# Designing a minibinder against a DUF4298 protein

The target was a DUF4298 domain-containing protein from Flavobacterium.

Target sequence: MEKGDSTMTELIKLLELIKSKITADTDLMWTSYNSVEKLIAEIDLNSKLLENNNQQQSLGFFQHLFAPTGTFQEISMQNGWSDEYLKLASEFDTLYENLINKNL

Starting binder sequence: GFAEAVASGDADRVVAEIERLSGIAAPRIEAVILRGDEDALRSFAVYVLRALWREAGLSDEEIKELLENDAEEEIEELLRLFERLRAELERQAQ

Modelled complex:
């Protein structure tokens, strides 16, 4: 941990948990992704960029995936883990708010 | 159901029905209604319409065909509903 930022650490842990739900046979029917491999690769790339702490684009990428009708909502519903996802989405909203409003 | 909640004029009942149908938590539904731009609201309308058709017993393939063939009127009706909900939720926040 370069800064010891517990919010960023918790966000990375949340992203790893989400990735663990995305299996090779995940149904992507209602998403813009047609390949699990591409989805995972984009998550991995943006997770690495988050570790630099000044990658605003990576936060925007994840905010889009966690949006109410975003990719994670869609795949959790289609693949049977939507109840688990509700908690993860709420946690993301809290972490994201803390990161973007951290002005002091 | 949903039609009855909409007819009631009660924004809280409509949000609760959308939560039941969609699985999206009520606070996130309200956030989309209050702060969503046109693209977000349209995506949400499509999502809710899909949920309504699923409850009516349609398969994902049937729903996809309906969306491709002309769902614009149904989407626009939901967008008008969302506009009414926004006004009511804003009034409640005062």
């Amino acid at each position: 941990m370069e800064k010891g930022d517990s919010t960023m650490t918790e966000l990375i842990k949340l992203l790893e948990l989400i990735k663990s739900k995305i299996t090779a046979d995940t149904d992507l029917m209602w998403t813009s992704y047609n390949s699990v491999e591409k989805l995972i690769a984009e998550i991995d790339l943006n997770s690495k960029l988050l570790e630099n702490n000044n990658q605003q684009q990576s936060l925007g990428f994840f905010q889009h995936l966690f949006a109410p009708t975003g990719t994670f909502q869609e795949i959790s519903m289609q693949n049977g883990w939507s109840d688990e996802y509700l908690k993860l989405a709420s946690e993301f909203d809290t972490l994201y708010e803390n990161l973007i409003n951290k002005n002091l | 159901g949903f039609a009855e909640a909409v007819a009631s004029g009660d924004a809280d009942r409509v949000v609760a029905e959308i939560e039941r149908l969609s699985g999206i938590a009520a606070p996130r539904i309200e956030a989309v209604i209050l702060r969503g731009d046109e693209d977000a609201l349209r995506s949400f309308a499509v999502y809710v319409l899909r949920a309504l058709w699923r409850e009516a017993g349609l398969s994902d393939e049937e729903i996809k065909e309906l969306l491709e063939n002309d769902a614009e009127e149904e989407i626009e009706e939901l967008l008008r509903l969302f506009e009414r909900l926004r006004a009511e939720l804003e009034r409640q926040a005062q």

All structures and binding outcomes here were computed predictions, not laboratory measurements.

## 1. V14I/A51Q

Looking at V14I/A51Q, the predicted binding verdict was favorable. Binder position 14, in helix 2, made no lasting target contact as valine or isoleucine. In helix 4, Ala51 had made none either, whereas the longer glutamine just reached the target's Met77. So faint a contact hardly explained the gain, and neither change could be credited alone. Both entered the running best.

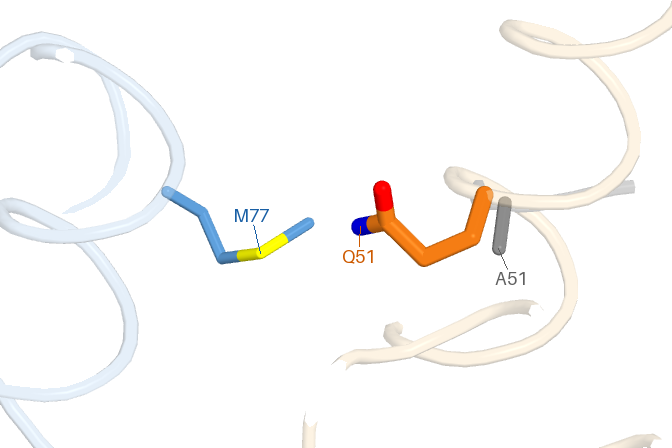
A51Q near target Met77, with the old side chain gray, the new one orange and the target blue. These views use one predicted model apiece and draw its polar contacts as dashes; a bond that most other predictions lack is treated as absent in the text.

## 2. I24V/L67Y

I24V/L67Y versus the running best gave a large predicted advantage to the running best. The binder's loop residue Ile24 had rested against target Pro68 and Gln73; the shorter valine kept only Gln73. In helix 5, Leu67 had leaned on target Trp30, which tyrosine did not. Binder Asp60 also left Trp30. The lost packing probably outweighed a new hydrogen bond from the binder's Gly23 backbone to Gln73.

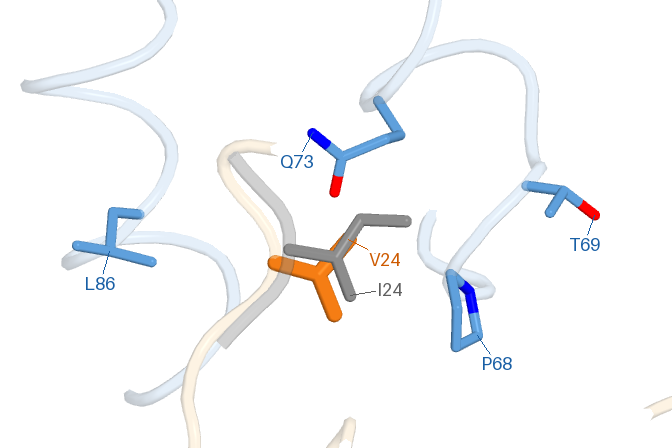
I24V with target Pro68, Thr69, Gln73 and Leu86.

## 3. I24S/Y47R

Once I24S/Y47R was made, the modelled interaction was severely undermined. Binder Ser24 hydrogen-bonded to target Gln73 but gave up Pro68. In helix 4, Tyr47 had covered target Thr69, Gln73 and Glu74, hydrogen-bonding to Gln73. Arginine lost that bond but reached Met77, bonded to the Pro68 and Thr69 backbones and paired with Glu74. Binder Ser43 also met Thr69. Added polar contacts, which carry a cost in displaced water, apparently could not replace the original fit.

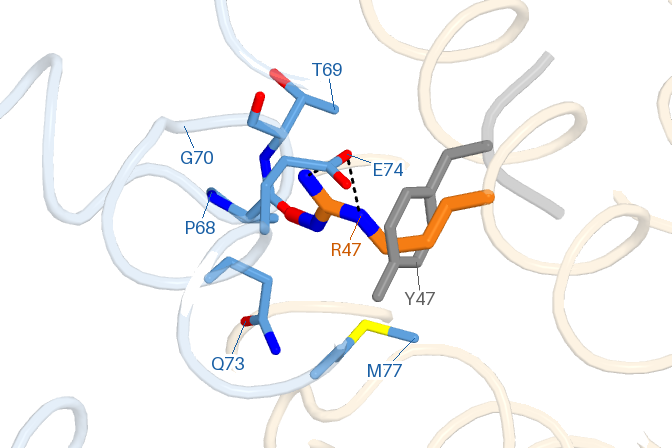
Y47R with target Pro68, Thr69, Gln73, Glu74 and Met77.

## 4. S22F/R50L

For S22F/R50L, the computed binding verdict was strongly unfavorable. The backbone of binder Ser22, in helix 2, had bonded to target Gln73. Arg50, in helix 4, had lain against target Trp30 and formed a salt bridge with Glu74, which leucine cannot do. The variant could not be placed reliably on the target, so blaming the missing charge remained a guess.

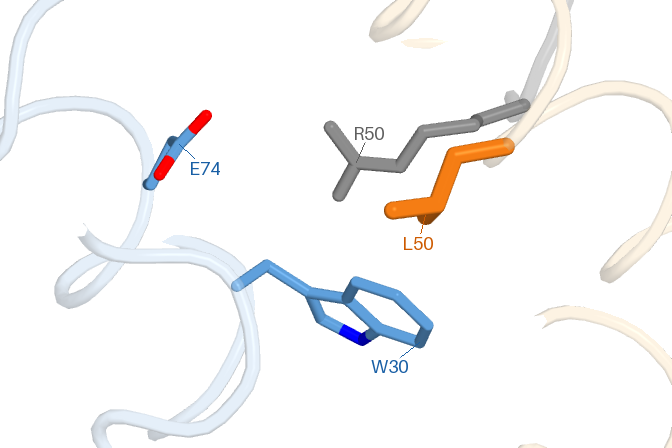
R50L with target Trp30 and Glu74.

## 5. L21V/F44L

Between L21V/F44L and the running best, the predicted advantage went to the variant. Binder position 21, in helix 2, grazed target Met77 before and after, as position 44, in helix 4, did Thr69. These unchanged contacts offered no explanation, although smaller hydrophobic side chains may have let the helices settle differently. Both changes were carried forward.

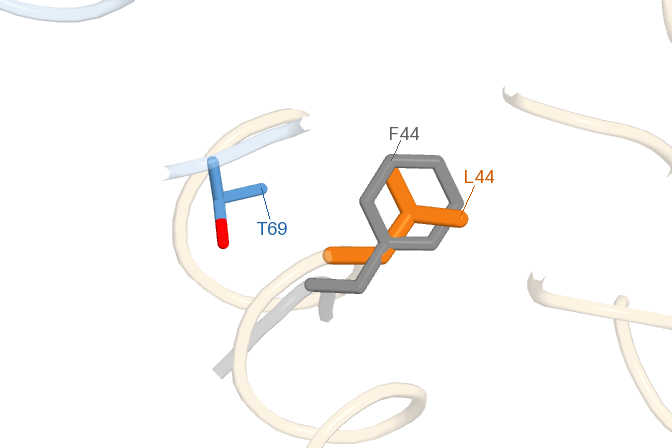
F44L with target Thr69.

## 6. E73P

Once E73P was made, the predicted interaction was preserved at about the level of the running best. Binder position 73, in helix 5, had no persistent target contact with either side chain. Proline often disturbs helices, yet it seemed tolerated here. The change was not kept.

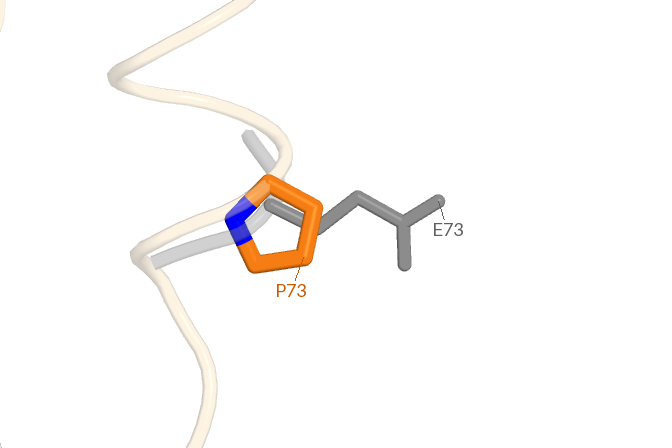
E73P, with no target residue near enough to draw.

## 7. I24T

Looking at I24T, the predicted binding verdict was sharply unfavorable. Threonine in the binder's loop still touched target Pro68, but exchanged isoleucine's packing against Gln73 for a hydrogen bond. The binder's Gly23 backbone bonded to Gln73 too. This single change isolated position 24 and, in line with the valine and serine variants, suggested that isoleucine's full nonpolar bulk mattered more than extra hydrogen bonds.

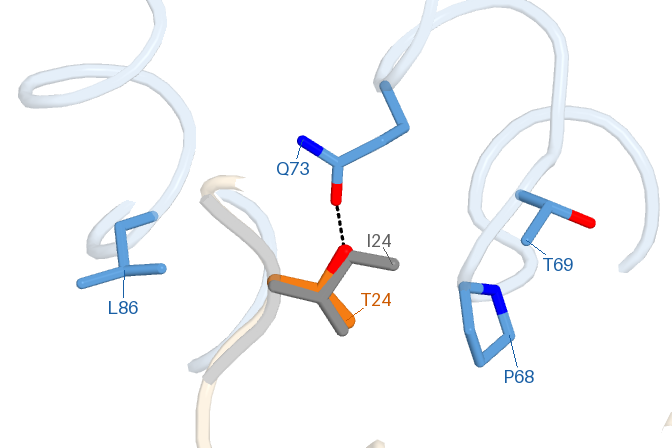
I24T with target Pro68, Thr69, Gln73 and Leu86.

## 8. L44A/R50A

L44A/R50A versus the running best left the running best far ahead in predicted binding. Binder Leu44 had only brushed target Thr69, while Arg50 had engaged Trp30 and Glu74. No trustworthy complex emerged with the two alanines. Losing arginine seemed the likelier cause, though trimming Leu44 might also have loosened the binder's fold.

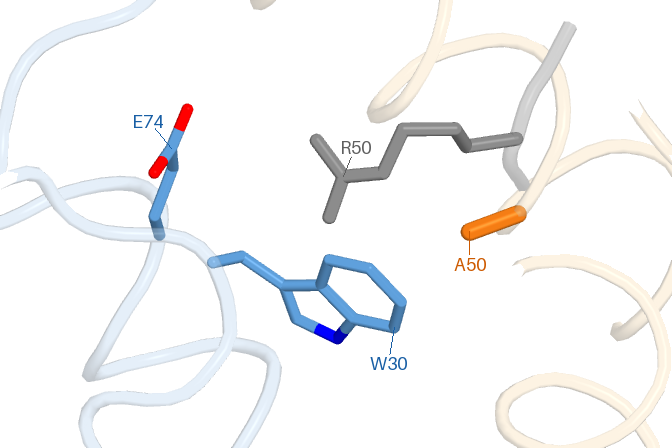
R50A with target Trp30 and Glu74.

## 9. Q51L/R54E

With Q51L/R54E in place, the computed interaction was greatly undermined. Binder position 51 kept its light touch on target Met77. Arg54, in helix 4, had hydrogen-bonded to target Gln78, whereas glutamate merely skimmed Gln78 and Trp30. Binder Asp60 lost its own bond to Gln78, though it also escaped the like charge of target Asp27. The looser hold on Gln78 plausibly did the damage.

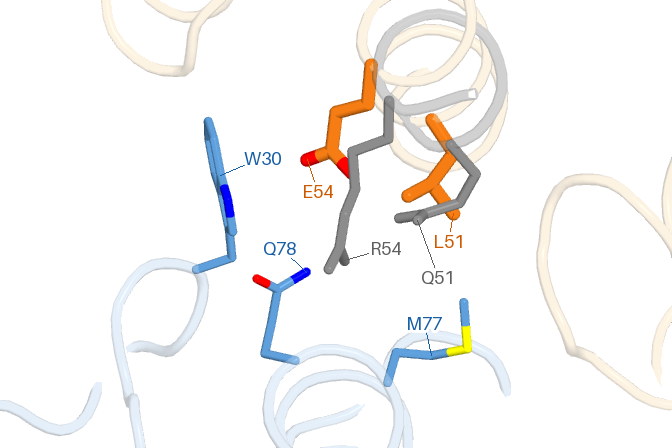
R54E and Q51L with target Trp30, Met77 and Gln78.

## 10. L49A/R50K

For L49A/R50K, the modelled binding verdict was unfavorable. Binder position 49, in helix 4, had no stable target contact either way, and Lys50 retained both the contact with target Trp30 and the salt bridge to Glu74. The contacts thus left the decline unexplained. Arginine's flat guanidinium group may suit tryptophan better, or Leu49 may have supported the fold.

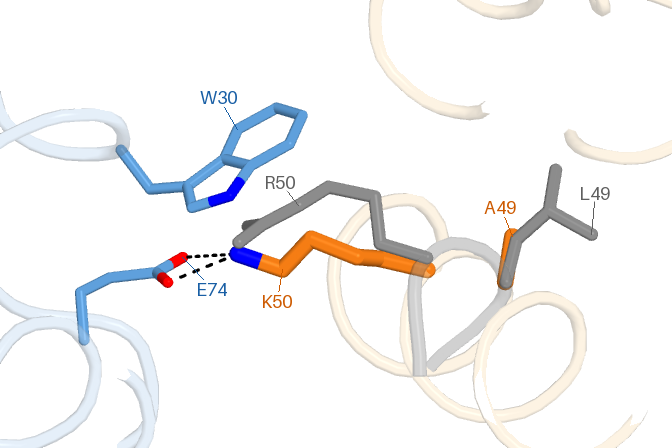
R50K and L49A with target Trp30 and Glu74.

## 11. R54L

R54L versus the running best gave the running best a wide predicted advantage. Leucine could not reproduce the hydrogen bond from binder Arg54 to target Gln78 and found no other partner. Binder Asp60 again lost Gln78, while the Gly23 backbone gained target Gln73. Made alone, this change showed that position 54 mattered, perhaps partly by steadying Asp60.

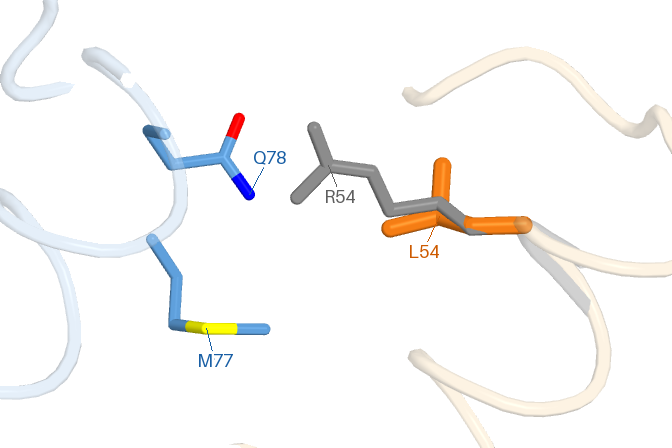
R54L with target Met77 and Gln78.

## 12. S22E/R50Q

Once S22E/R50Q was made, the predicted interaction was badly undermined. Binder Ser22 had reached target Gln73 through its backbone, and Arg50 had held Trp30 and Glu74. The variant's placement was too uncertain to read new contacts. Glutamine is polar but neutral, so the result fitted a need for positive charge at position 50, without isolating it.

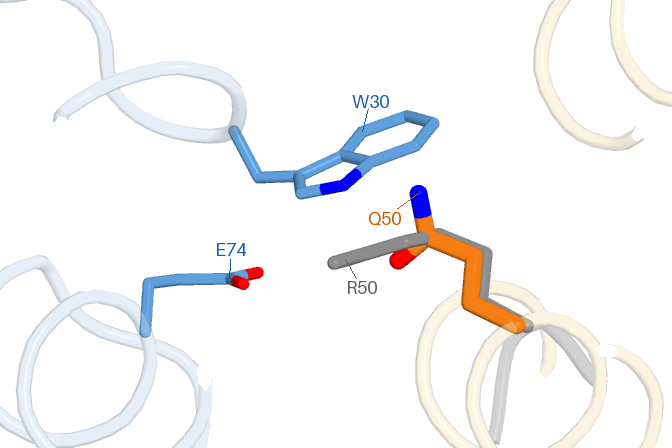
R50Q with target Trp30 and Glu74, the variant overlaid on the earlier design's pose.

## 13. R54Q/E61A

Looking at R54Q/E61A, the computed binding verdict was unfavorable. Binder Gln54 kept only a glancing contact with target Gln78 in place of arginine's hydrogen bond. In helix 5, Ala61 dropped glutamate's faint contact with target Met29. New contacts from binder Gly23 to target Gln73 and binder Arg28 to target Ala89 did not compensate. Glutamine may have been too short at position 54.

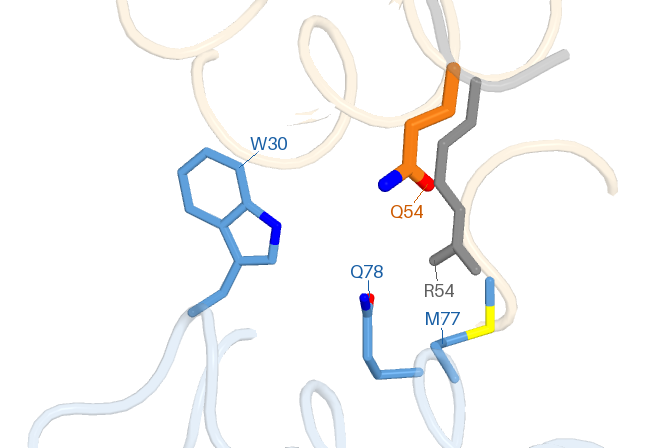
R54Q with target Trp30, Met77 and Gln78.

## 14. L44M/R54W

Between L44M/R54W and the running best, predicted binding favored the running best. Binder Met44 brushed target Thr69 as leucine had, while Trp54 lost the Gln78 bond and made no lasting contact. Binder Gly23 gained target Gln73, but binder Arg28 and Asp60 stopped resting against target Pro68 and Trp30, respectively. Bulk seemed no substitute for arginine's long, polar reach.

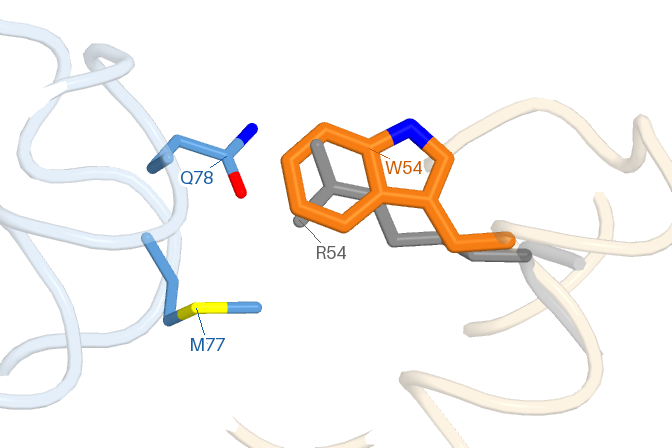
R54W with target Met77 and Gln78.

## 15. S22D/R28I

After S22D/R28I, the modelled interaction was heavily undermined. Binder Arg28, in helix 3, had bonded to the backbone of target Phe66, touched Pro68 and formed a salt bridge with Asp93. Isoleucine can supply neither polar interaction, a plausible reason for the loss. However, no dependable binding arrangement was found, and replacing binder Ser22, whose backbone had bonded to target Gln73, may have contributed.

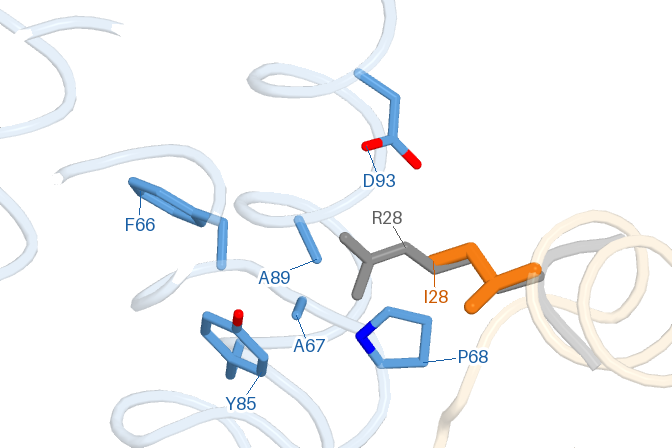
R28I with target Phe66, Pro68, Ala89 and Asp93, the variant overlaid on the earlier design's pose.

## 16. R54H/D60Q

For R54H/D60Q, the predicted binding verdict was unfavorable. Binder His54 lost contact with target Gln78. In helix 5, Gln60 removed aspartate's like-charge pairing with target Asp27, kept Met29 and replaced packing against Trp30 with a hydrogen bond, but it too released Gln78. Binder Gly23 again bonded to target Gln73. Relieving the repulsion apparently did not repay the loss of Gln78.

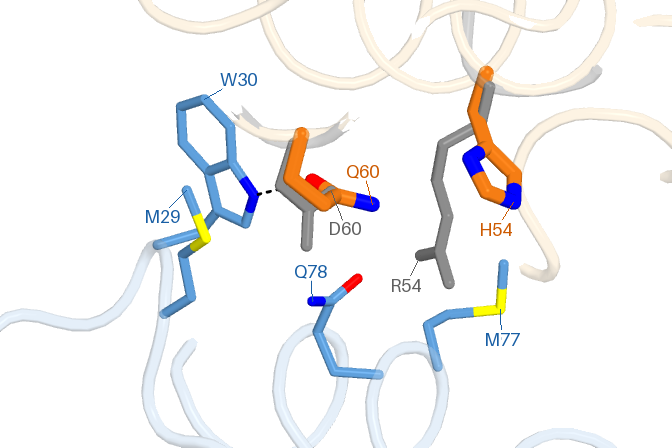
D60Q and R54H with target Met29, Trp30, Met77 and Gln78.

## 17. A25G

A25G versus the running best gave the predicted advantage to the variant. The binder's loop residue Ala25 had sat against target Leu86. Glycine only grazed it, while binder Glu19, in helix 2, came into contact with Leu86, and binder Arg28 left target Pro68. Glycine's backbone freedom may have allowed a better seating of the loop and its neighboring helices. The change joined the running best.

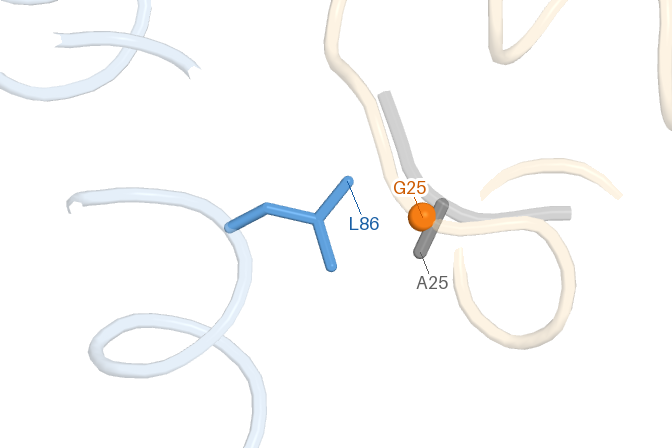
A25G with target Leu86.

## 18. V21L

Once V21L restored the starting residue, the predicted interaction was undermined. Both side chains at binder position 21 made only marginal contact with target Met77, so the contacts gave no reason. Still, the reversal isolated one half of L21V/F44L and showed that valine was preferred in this background.

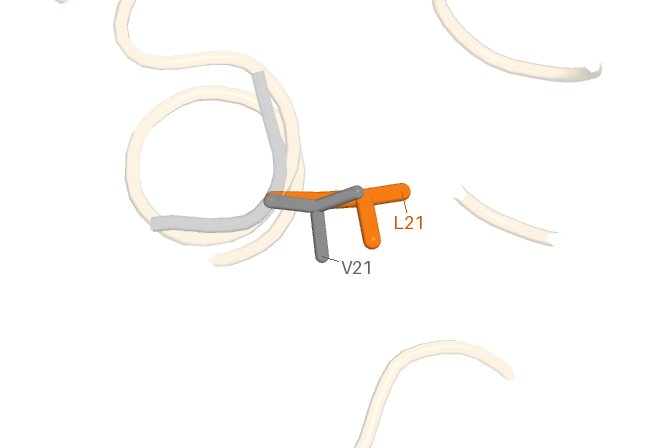
V21L, with no target residue near enough to draw.

## 19. E19K/R28Y

Looking at E19K/R28Y, the computed binding verdict was strongly unfavorable. Binder Glu19 had lain against target Leu86, and Arg28 had engaged the target's Phe66 backbone, Ala89 and Asp93. The variant had no reliable placement from which to read contacts. Tyrosine, like isoleucine, lacks the charge to pair with Asp93, though the charge reversal at position 19 could also have been responsible.

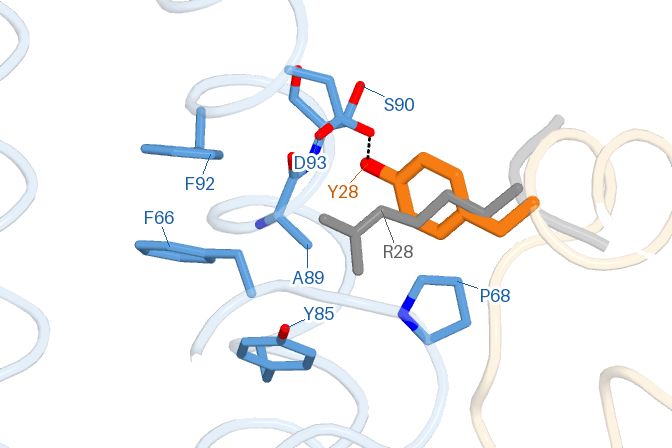
R28Y with target Phe66, Pro68, Tyr85, Ala89 and Asp93.

## What the predictions favored

The overall best was variant 17, carrying V14I/L21V/A25G/F44L/A51Q. It was predicted to bind far better than the starting design, with a confidently modelled interface.

Final binder sequence: GFAEAVASGDADRIVAEIERVSGIGAPRIEAVILRGDEDALRSLAVYVLRQLWREAGLSDEEIKELLENDAEEEIEELLRLFERLRAELERQAQ

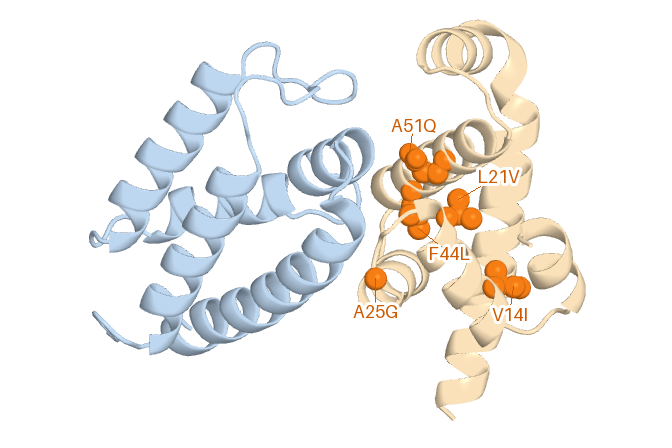
The whole final complex, with the target pale blue, the binder pale orange and side chains that differ from the start as orange spheres.

The predictions favored a binder that covered the target around Pro68 and Gln73. Binder Ile24 and Val32 supplied nonpolar surface at Pro68, aromatic Tyr47 spanned Thr69, Gln73 and Glu74, and both Tyr47 and the Ser22 backbone hydrogen-bonded to Gln73. At a second patch, binder Asp60, Ile63, Lys64 and Leu67 gathered around target Trp30.

They also favored arginine at binder positions 28 and 50, opposite target Asp93 and Glu74, although neither was changed alone. Binder Asp60 held target Gln78, and arginine was preferred at position 54: every replacement fared worse, even though its own bond to Gln78 was not among the final design's main contacts.

The predicted gains came from changes at or beyond the interface's edge, notably the smaller Val21 and Gly25 of the binder. The predictions argued against shrinking Ile24 or making it polar, replacing those arginines, and trading close packing for extra hydrogen bonds.